Biochemist: The target is a DUF6266 family protein from Butyricimonas: MADAKMNLCKSISGQVGPNLFSKKPNGGVTVKSMPAWNGSLKEDVMRQDACFGALGRLASPMKRVLRVSCPPDNKGVKCNAKFLKINKSDIVTATRRYPEREFNPKAKPEEVFETVVDFSHLLVSYGRLLKGKVTVTLDRAARKLQFNQEANVVDGADCYADDKAYAVVFDTTNEYCLLVTLRERGESGSTSTALDEEYDLDNLAIYTFMTTRSGKQTSTSQYLTPGEE

The starting minibinder is: GERYVSLLVTDLETGEIVPVDNLLIAYEAGDESPAEFLLKLLKKLFGVEPEVESEDDDEYLEFRLRRNGKLYQVNALIFEVEQ

Predicted complex (target, then binder):
Amino acid sequence: MADAKMNLCKSISGQVGPNLFSKKPNGGVTVKSMPAWNGSLKEDVMRQDACFGALGRLASPMKRVLRVSCPPDNKGVKCNAKFLKINKSDIVTATRRYPEREFNPKAKPEEVFETVVDFSHLLVSYGRLLKGKVTVTLDRAARKLQFNQEANVVDGADCYADDKAYAVVFDTTNEYCLLVTLRERGESGSTSTALDEEYDLDNLAIYTFMTTRSGKQTSTSQYLTPGEE
Amino acid sequence: GERYVSLLVTDLETGEIVPVDNLLIAYEAGDESPAEFLLKLLKKLFGVEPEVESEDDDEYLEFRLRRNGKLYQVNALIFEVEQ
């Protein structure tokens, strides 16, 4: 007996885990591939899908940071969902891995496209809390980052002297990620962190963000360009 | 008009935050909202009633569902391409 409700869509494509669905649509009939389009429109659909998938996978190397920078809300929404929501796929570019080959609509998006994230526009946190005043310098010989922080309690702004400041150091080559605890908002000073030999100092993406003491509210993150010394 | 959904499914019981599946769905837009469409589709695919977790963005929807004691998170990006 055909299930009329399974005709809700034109196609579903992708890899399905063996235990994910209750049963295959239409009594075990394989779901049809994407409708064929004449020209680039179908390729553009897969390109967008590849971008969203790439952003989703980026949450894994950043998970220690995202648990702090994207705190769960009262409904328990997980940090990766918040990360996806604040970035979507707008910051990801996808290009053909093998431009000489014909587009294969049955291939996986990651097999067809290479994706590149624009880390200068990536947000690791989003919120109304007043942004901190943080700068950073990189000492290549010592393999150290020094974060310099100005106290910035502002009357009438959404901030408190005991707000927590953090920095994020992400190696975009090797996908190592470090969360650095800085000073409270009410304090001026510096905080240094050493980077292991395995970090690629030429490809660091560095951010700062604030949380309230409780960790429930955050500022929108800021991308930091390190000064050299 | 034809719409597309890029759908990421994460198995929350494993402690992983990397999606276990990435599905691409093509459908014909009608009078129903993307949320109404996806609720029906996800209920059919999973055999359970999903819960909407995010309501404030018509292009990005989040669902949670429990099946066979396992908890899943579904993140959906709805888009159209220029014809």
């Amino acid at each position: 007996m055909a299930d009329a409700k399974m005709n809700l869509c034109k196609s579903i494509s992708g890899q399905v885990g063996p235990n994910l669905f209750s049963k295959k649509p239409n009594g075990g009939v394989t779901v049809k591939s994407m409708p064929a389009w004449n020209g680039s429109l179908k390729e553009d659909v897969m390109r967008q899908d590849a971008c969203f998938g790439a952003l989703g996978r980026l949450a894994s190397p950043m998970k220690r940071v995202l648990r702090v920078s994207c705190p769960p809300d009262n409904k328990g929404v997980k940090c990766n969902a918040k990360f996806l929501k604040i970035n979507k796929s707008d910051i990801v570019t996808a290009t053909r891995r093998y431009p000489e080959r014909e587009f294969n609509p049955k291939a996986k998006p990651e097999e067809v496209f290479e994706t590149v994230v624009d880390f200068s526009h990536l947000l690791v946190s989003y919120g109304r809390l007043l942004k901190g005043k943080v700068t950073v310098t990189l000492d290549r010989a010592a393999r150290k980052l020094q974060f310099n922080q100005e106290a910035n309690v502002v009357d009438g702004a959404d901030c408190y002297a005991d707000d927590k400041a953090y920095a994020v150091v992400f190696d975009t080559t090797n996908e190592y990620c470090l969360l650095v605890t800085l000073r409270e908002r009410g304090e001026s000073g510096s905080t240094s962190t050493a980077l292991d030999e395995e970090y690629d100092l030429d490809n660091l993406a560095i951010y700062t963000f604030m949380t309230t003491r409780s960790g429930k509210q955050t500022s929108t993150s800021q991308y930091l360009t390190p000064g050299e010394e | 008009g034809e719409r597309y959904v890029s759908l990421l499914v994460t198995d929350l019981e494993t402690g992983e935050i990397v999606p276990v599946d990435n599905l691409l769905i093509a459908y014909e837009a009608g009078d129903e909202s993307p949320a109404e469409f996806l609720l029906k589709l996800l209920k059919k695919l999973f055999g359970v009633e999903p819960e909407v977790e995010s309501e404030d963005d018509d292009e990005y929807l989040e669902f949670r569902l429990r099946r066979n004691g396992k908890l899943y998170q579904v993140n959906a990006l709805i888009f159209e391409v220029e014809q």

Structural biologist: Every structure and binding change here is computed from modelled interfaces, not measured.

Biochemist: What is the expected binding outcome of G15E, L23N and E53L?

Structural biologist: Probably much improved binding, so this becomes the template. In the binder's loops, E15 forms salt bridges with target K63, R67 and K78, which glycine cannot, and N23 trades contact with target G14 for a hydrogen bond to target D49. Strand residue L53 settles against target V77. The binder also repositions, so no single edit gets the credit.

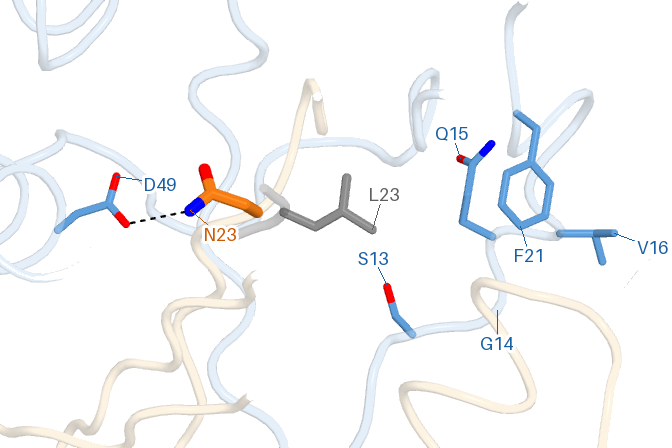
L23N near target G14 and D49, with the old side chain gray, the new one orange and target residues blue. These views use one predicted model apiece and draw its polar contacts as dashes; the discussion ignores those that don't recur across predictions.

Biochemist: Do F37W and Y60F leave affinity intact?

Structural biologist: Predicted affinity actually increases, and both are kept. Neither residue at helix position 37 holds a steady target contact. Strand residue F60 still lies against target F52, L84 and K85, but lacks tyrosine's hydrogen bond to the target's A81 backbone. That largely greasy patch may suit a plain ring.

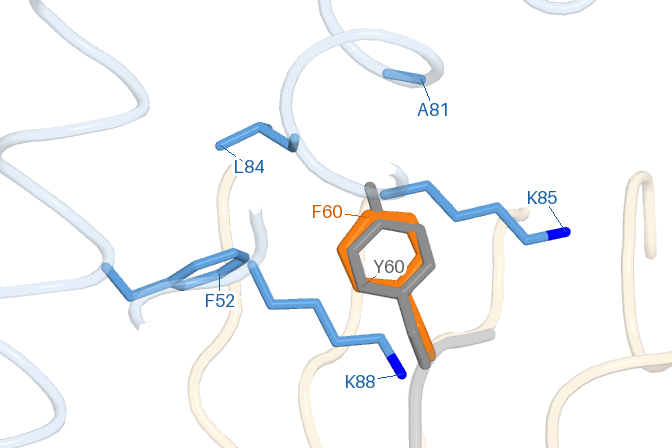
Y60F with target F52, A81, L84 and K85.

Biochemist: Are L7I, L45N and F60Y harmful or helpful?

Structural biologist: Very harmful, the model suggests. Y60 regains backbone hydrogen bonds, but binder Q73 loses its bond to target N80. Positions 7 and 45 hardly reach the target before or after, though asparagine might weaken the packing of the binder's helix.

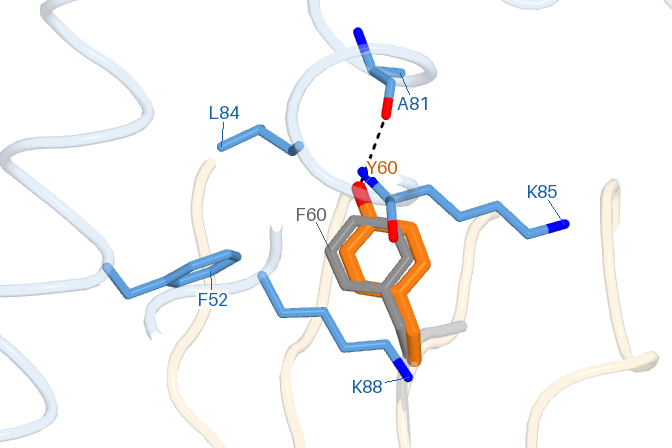
F60Y with target F52, A81 and K85, the old binder overlaid on the new pose.

Biochemist: What should we expect from E15D, E59P and Q83D?

Structural biologist: Probably much diminished binding. D15 still pairs with target R67, and D83 gains target K42. But P59 removes an acid near target K88, and binder D56 and D57 lose their salt bridges to target K85 and K88. Proline may distort that acidic loop.

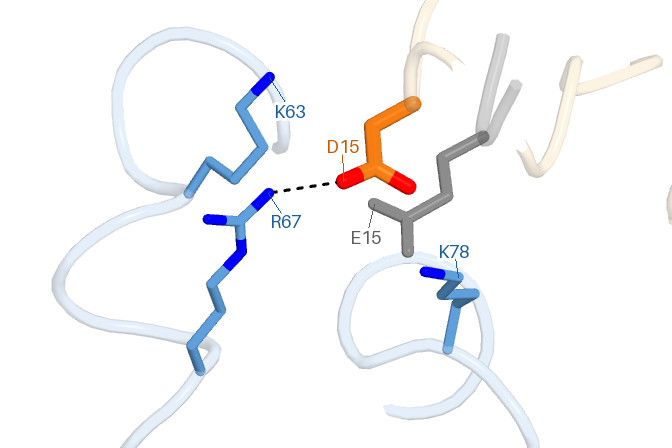
E15D with target K63, R67 and K78.

Biochemist: Does affinity survive Q73M and L77Y?

Structural biologist: No, predicted affinity drops sharply. Both lie on the binder's last strand. M73 still touches target K78 but cannot replace glutamine's hydrogen bond to target N80. Y77 keeps leucine's contact with target F52 and reaches target Q48, yet may be too bulky.

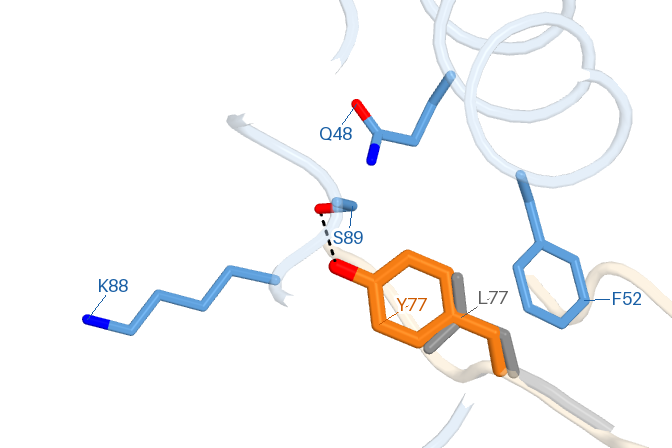
L77Y with target Q48 and F52.

Biochemist: Do E2V, E16A and F60Y hurt or help?

Structural biologist: They hurt badly in the prediction. V2 and A16 give up salt bridges to target K42 and K63, while Y60 again bonds to the target's A81 backbone. The lost charge pairs and the hydroxyl are both suspects.

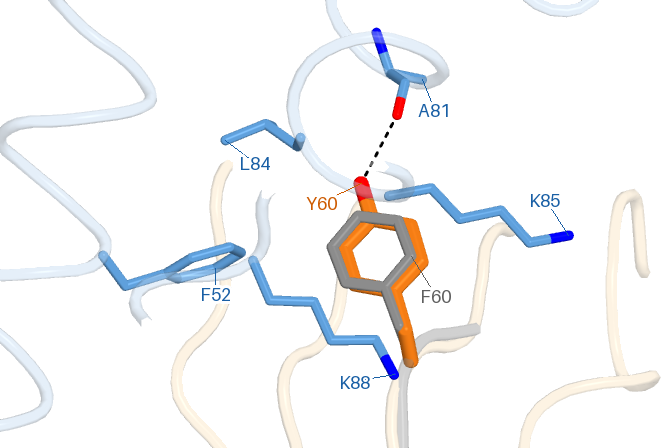
F60Y with target F52, A81 and L84, the old binder overlaid on the new pose.

Biochemist: What is the likely outcome of Y4I, E15Q and D57T?

Structural biologist: Probably far weaker binding, and the model cannot place this variant reliably. In the template, Y4 rests on target V45, while E15 and D57 pair with target R67 and K88. Neutralizing acids that face basic residues is a plausible cause.

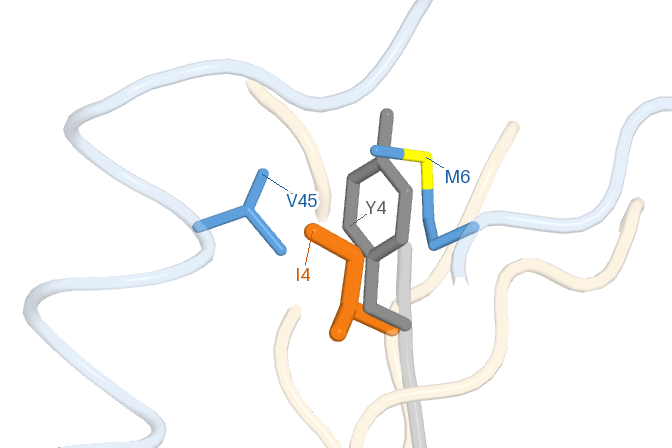
Y4I with target M6 and V45, the variant overlaid on the template's pose.

Biochemist: Do L8F, T14V and R64P preserve affinity?

Structural biologist: No, computed affinity falls steeply. F8 extends leucine's contact with target F52 to target G53, G56, R57 and L84, but binder Q73 loses target N80. Positions 14 and 64 contribute little contact either way. The ring may crowd the target's helix, or proline may disrupt the binder's strand.

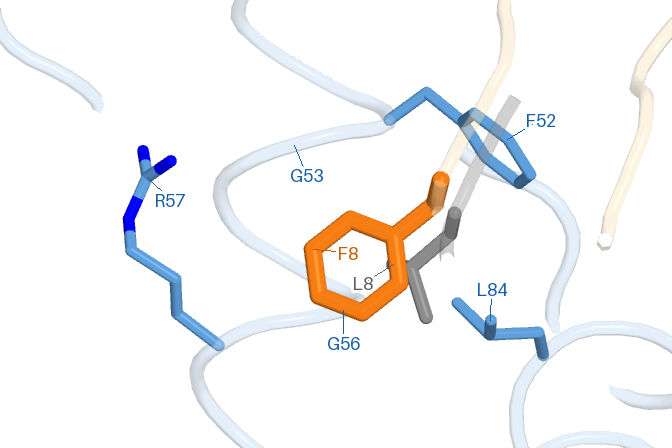
L8F with target F52, G56, R57 and L84.

Biochemist: Are E2R, E28D and F60Y harmful or helpful?

Structural biologist: Harmful, by the prediction. R2 loses the salt bridge to target K42, and position 28 stays out of contact. Y60 bonds to the target's A81 backbone while binder Q73 loses target N80. Every return to tyrosine so far fares worse, though always alongside other edits.

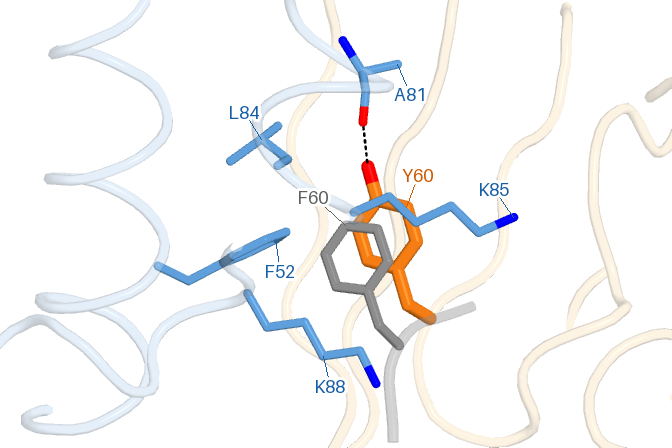
F60Y with target F52, A81, L84 and K85.

Biochemist: What is the expected outcome of E2V, I17Q and I25L?

Structural biologist: Probably unchanged binding, so the template stays. V2 exchanges target K42 for contact with target M34, Q17 loosens isoleucine's hold on target G56 and R57, and position 25 remains marginal. The salt bridge from binder E2 looks dispensable.

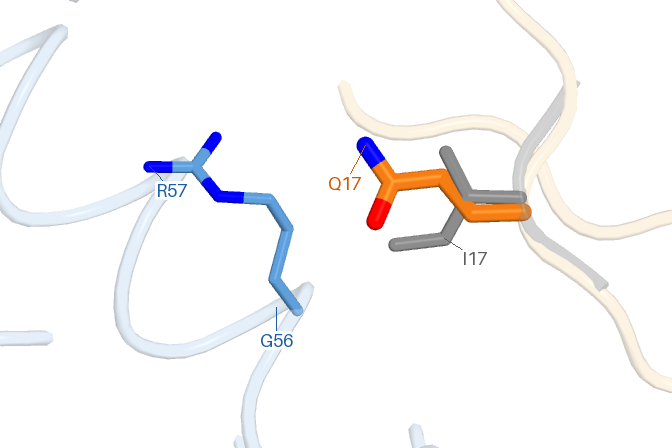
I17Q with target G56 and R57, the old binder overlaid on the new pose.

Biochemist: Do P19S, E62K and V81I leave affinity intact?

Structural biologist: No, modelled affinity drops greatly. Strand residue K62 still touches target V77 but brings positive charge near target K85, a likely repulsion. I81 slides from target V45 toward L41, and position 19 stays peripheral. Binder N23 and L24 both lose target D49.

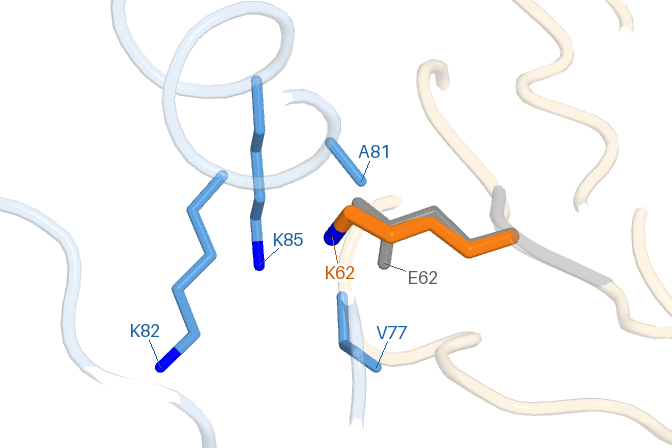
E62K with target V77, A81 and K85, the old binder overlaid on the new pose.

Biochemist: Do L12V, S54D and E59D hurt or help?

Structural biologist: They help, the model suggests, and join the template. D54 turns serine's hydrogen bond with target K85 into a salt bridge, though binder D56 loses that partner. D59 pairs with target K88, which glutamate only grazed, and V12 withdraws from target K78. Well-placed acids seem to suit these lysines.

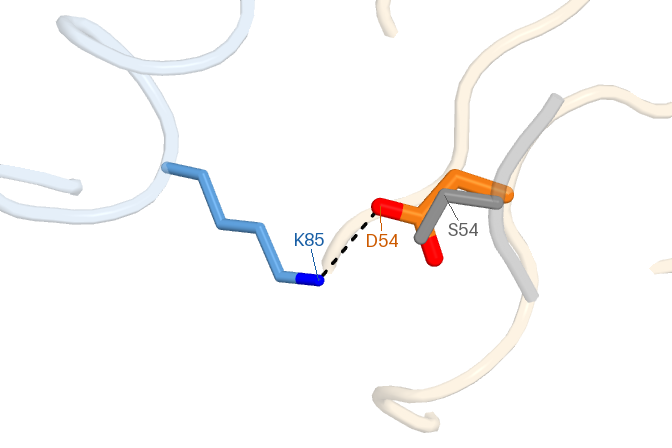
S54D with target K85.

Biochemist: What should we expect from E2R, T10I and L71E?

Structural biologist: Probably little change in binding, and the template stands. R2 again forfeits target K42, and position 71 stays off the interface. I10 replaces threonine's hydrogen bond to target N80 with packing against target N80 and A81. Binder Q73 loses its bond there too, so that bond alone probably doesn't explain the earlier declines.

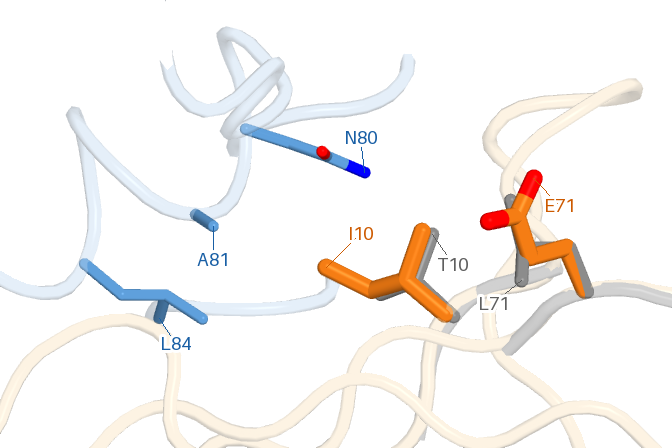
T10I and L71E with target N80, A81 and L84, the old binder overlaid on the new pose.

Biochemist: Does affinity survive Y4F, E15R and F60G?

Structural biologist: No, predicted affinity plunges, and no reliable arrangement emerges. F4 keeps the ring that touched target V45. R15, however, puts a positive charge where glutamate paired with target R67, and G60 removes the ring covering target F52 and L84. Either could be costly.

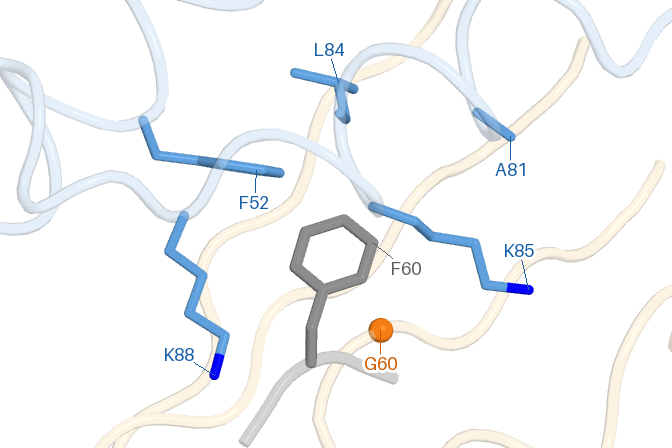
F60G with target F52, L84, K85 and K88.

Biochemist: Are L24H, K70R and Q83W harmful or helpful?

Structural biologist: Harmful, as modelled. Leucine at strand position 24 touches target L41, V45 and D49, whereas the more polar histidine keeps only V45, and neighbouring binder N23 loses its bond to D49. W83 gives up a hydrogen bond to target K42, and position 70 remains out of contact.

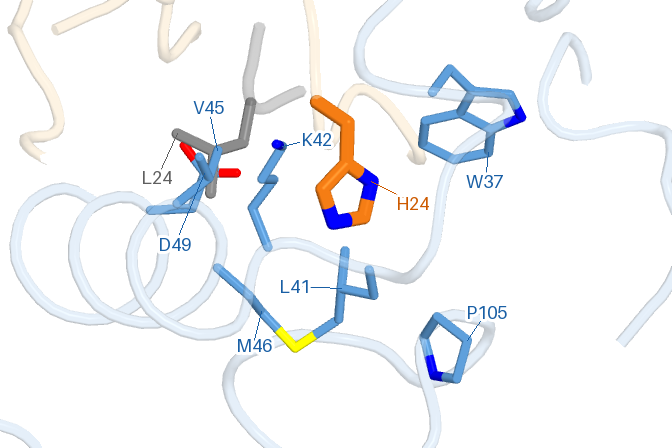
L24H with target L41, V45 and D49.

Biochemist: What is the expected outcome of E28K, E62V and N75A?

Structural biologist: Probably improved binding, so all are kept. V62 adds target A81 to the contact glutamate made with target V77, a sensible nonpolar match. A75 retreats from target L84, which binder L8 now reaches, perhaps because there is more room. Binder E15 pairs with target K78 again, while position 28 still makes no steady contact.

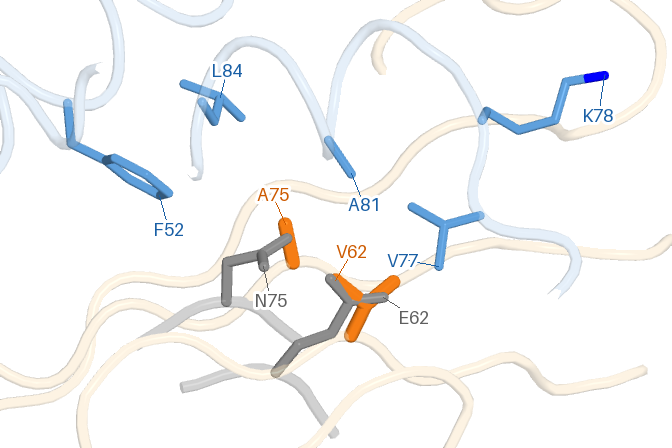
E62V and N75A with target F52, V77, A81 and L84.

Biochemist: Do Y4E, Y72E and L77Y preserve affinity?

Structural biologist: No, predicted affinity drops sharply. E4 still touches target V45, but E72 abandons tyrosine's contact with target L20. Y77 spreads from target F52 to Q48 and K88, while binder L8 loses F52 and binder N23 and L24 lose target D49. Crowding could explain both L77Y variants, though neither isolates it.

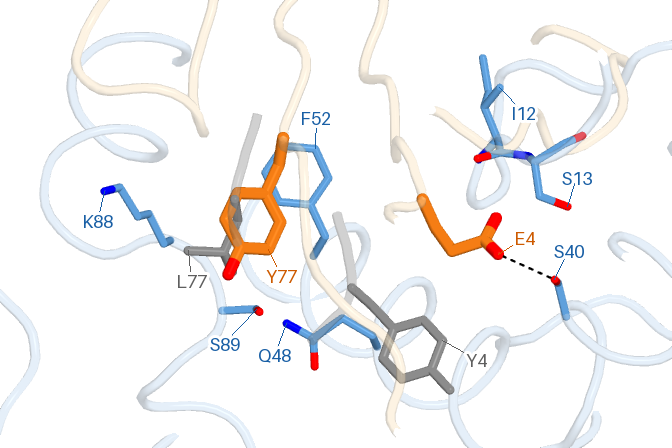
L77Y and Y4E with target Q48, F52 and K88 among the residues shown.

Biochemist: Which design is best overall?

Structural biologist: The template carrying G15E, L23N, E53L, F37W, Y60F, L12V, S54D, E59D, E28K, E62V and N75A. It has a confidently modelled interface and far better predicted binding than the start: GERYVSLLVTDVETEEIVPVDNNLIAYKAGDESPAEWLLKLLKKLFGVEPEVLDEDDDDFLVFRLRRNGKLYQVAALIFEVEQ

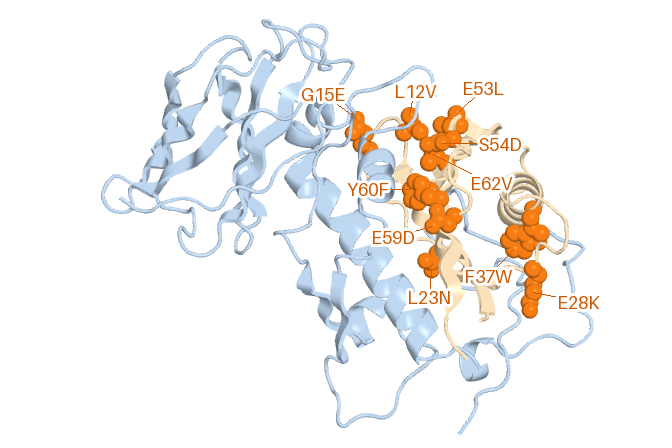
The final complex, with the target pale blue, the binder pale orange and changed side chains as orange spheres.

Biochemist: What does this target want from a binder?

Structural biologist: The predictions favor a nonpolar centre bordered by acids. Binder L8, F60 and L77 cover target F52, with L8 and F60 also reaching target L84. Binder L53 and V62 meet target V77, with a small residue at binder position 75 nearby. Binder Y4, L24, F79 and V81 surround target V45, and binder F46 and Y72 cover target L20.

Around these, they favor glutamate at binder position 15 for target R67 and K78, and aspartates at 54, 56, 57 and 59 for target K75, K85 and K88. Binder S6 and N23 supply hydrogen bonds to target D49, as binder T10 and Q73 do to target N80.

They disfavor variants with positive charge at binder position 15 or 62, larger rings at 8 or 77, tyrosine or glycine at 60, histidine at 24, or proline at 59 or 64. Because edits always come in groups, these preferences remain inferences.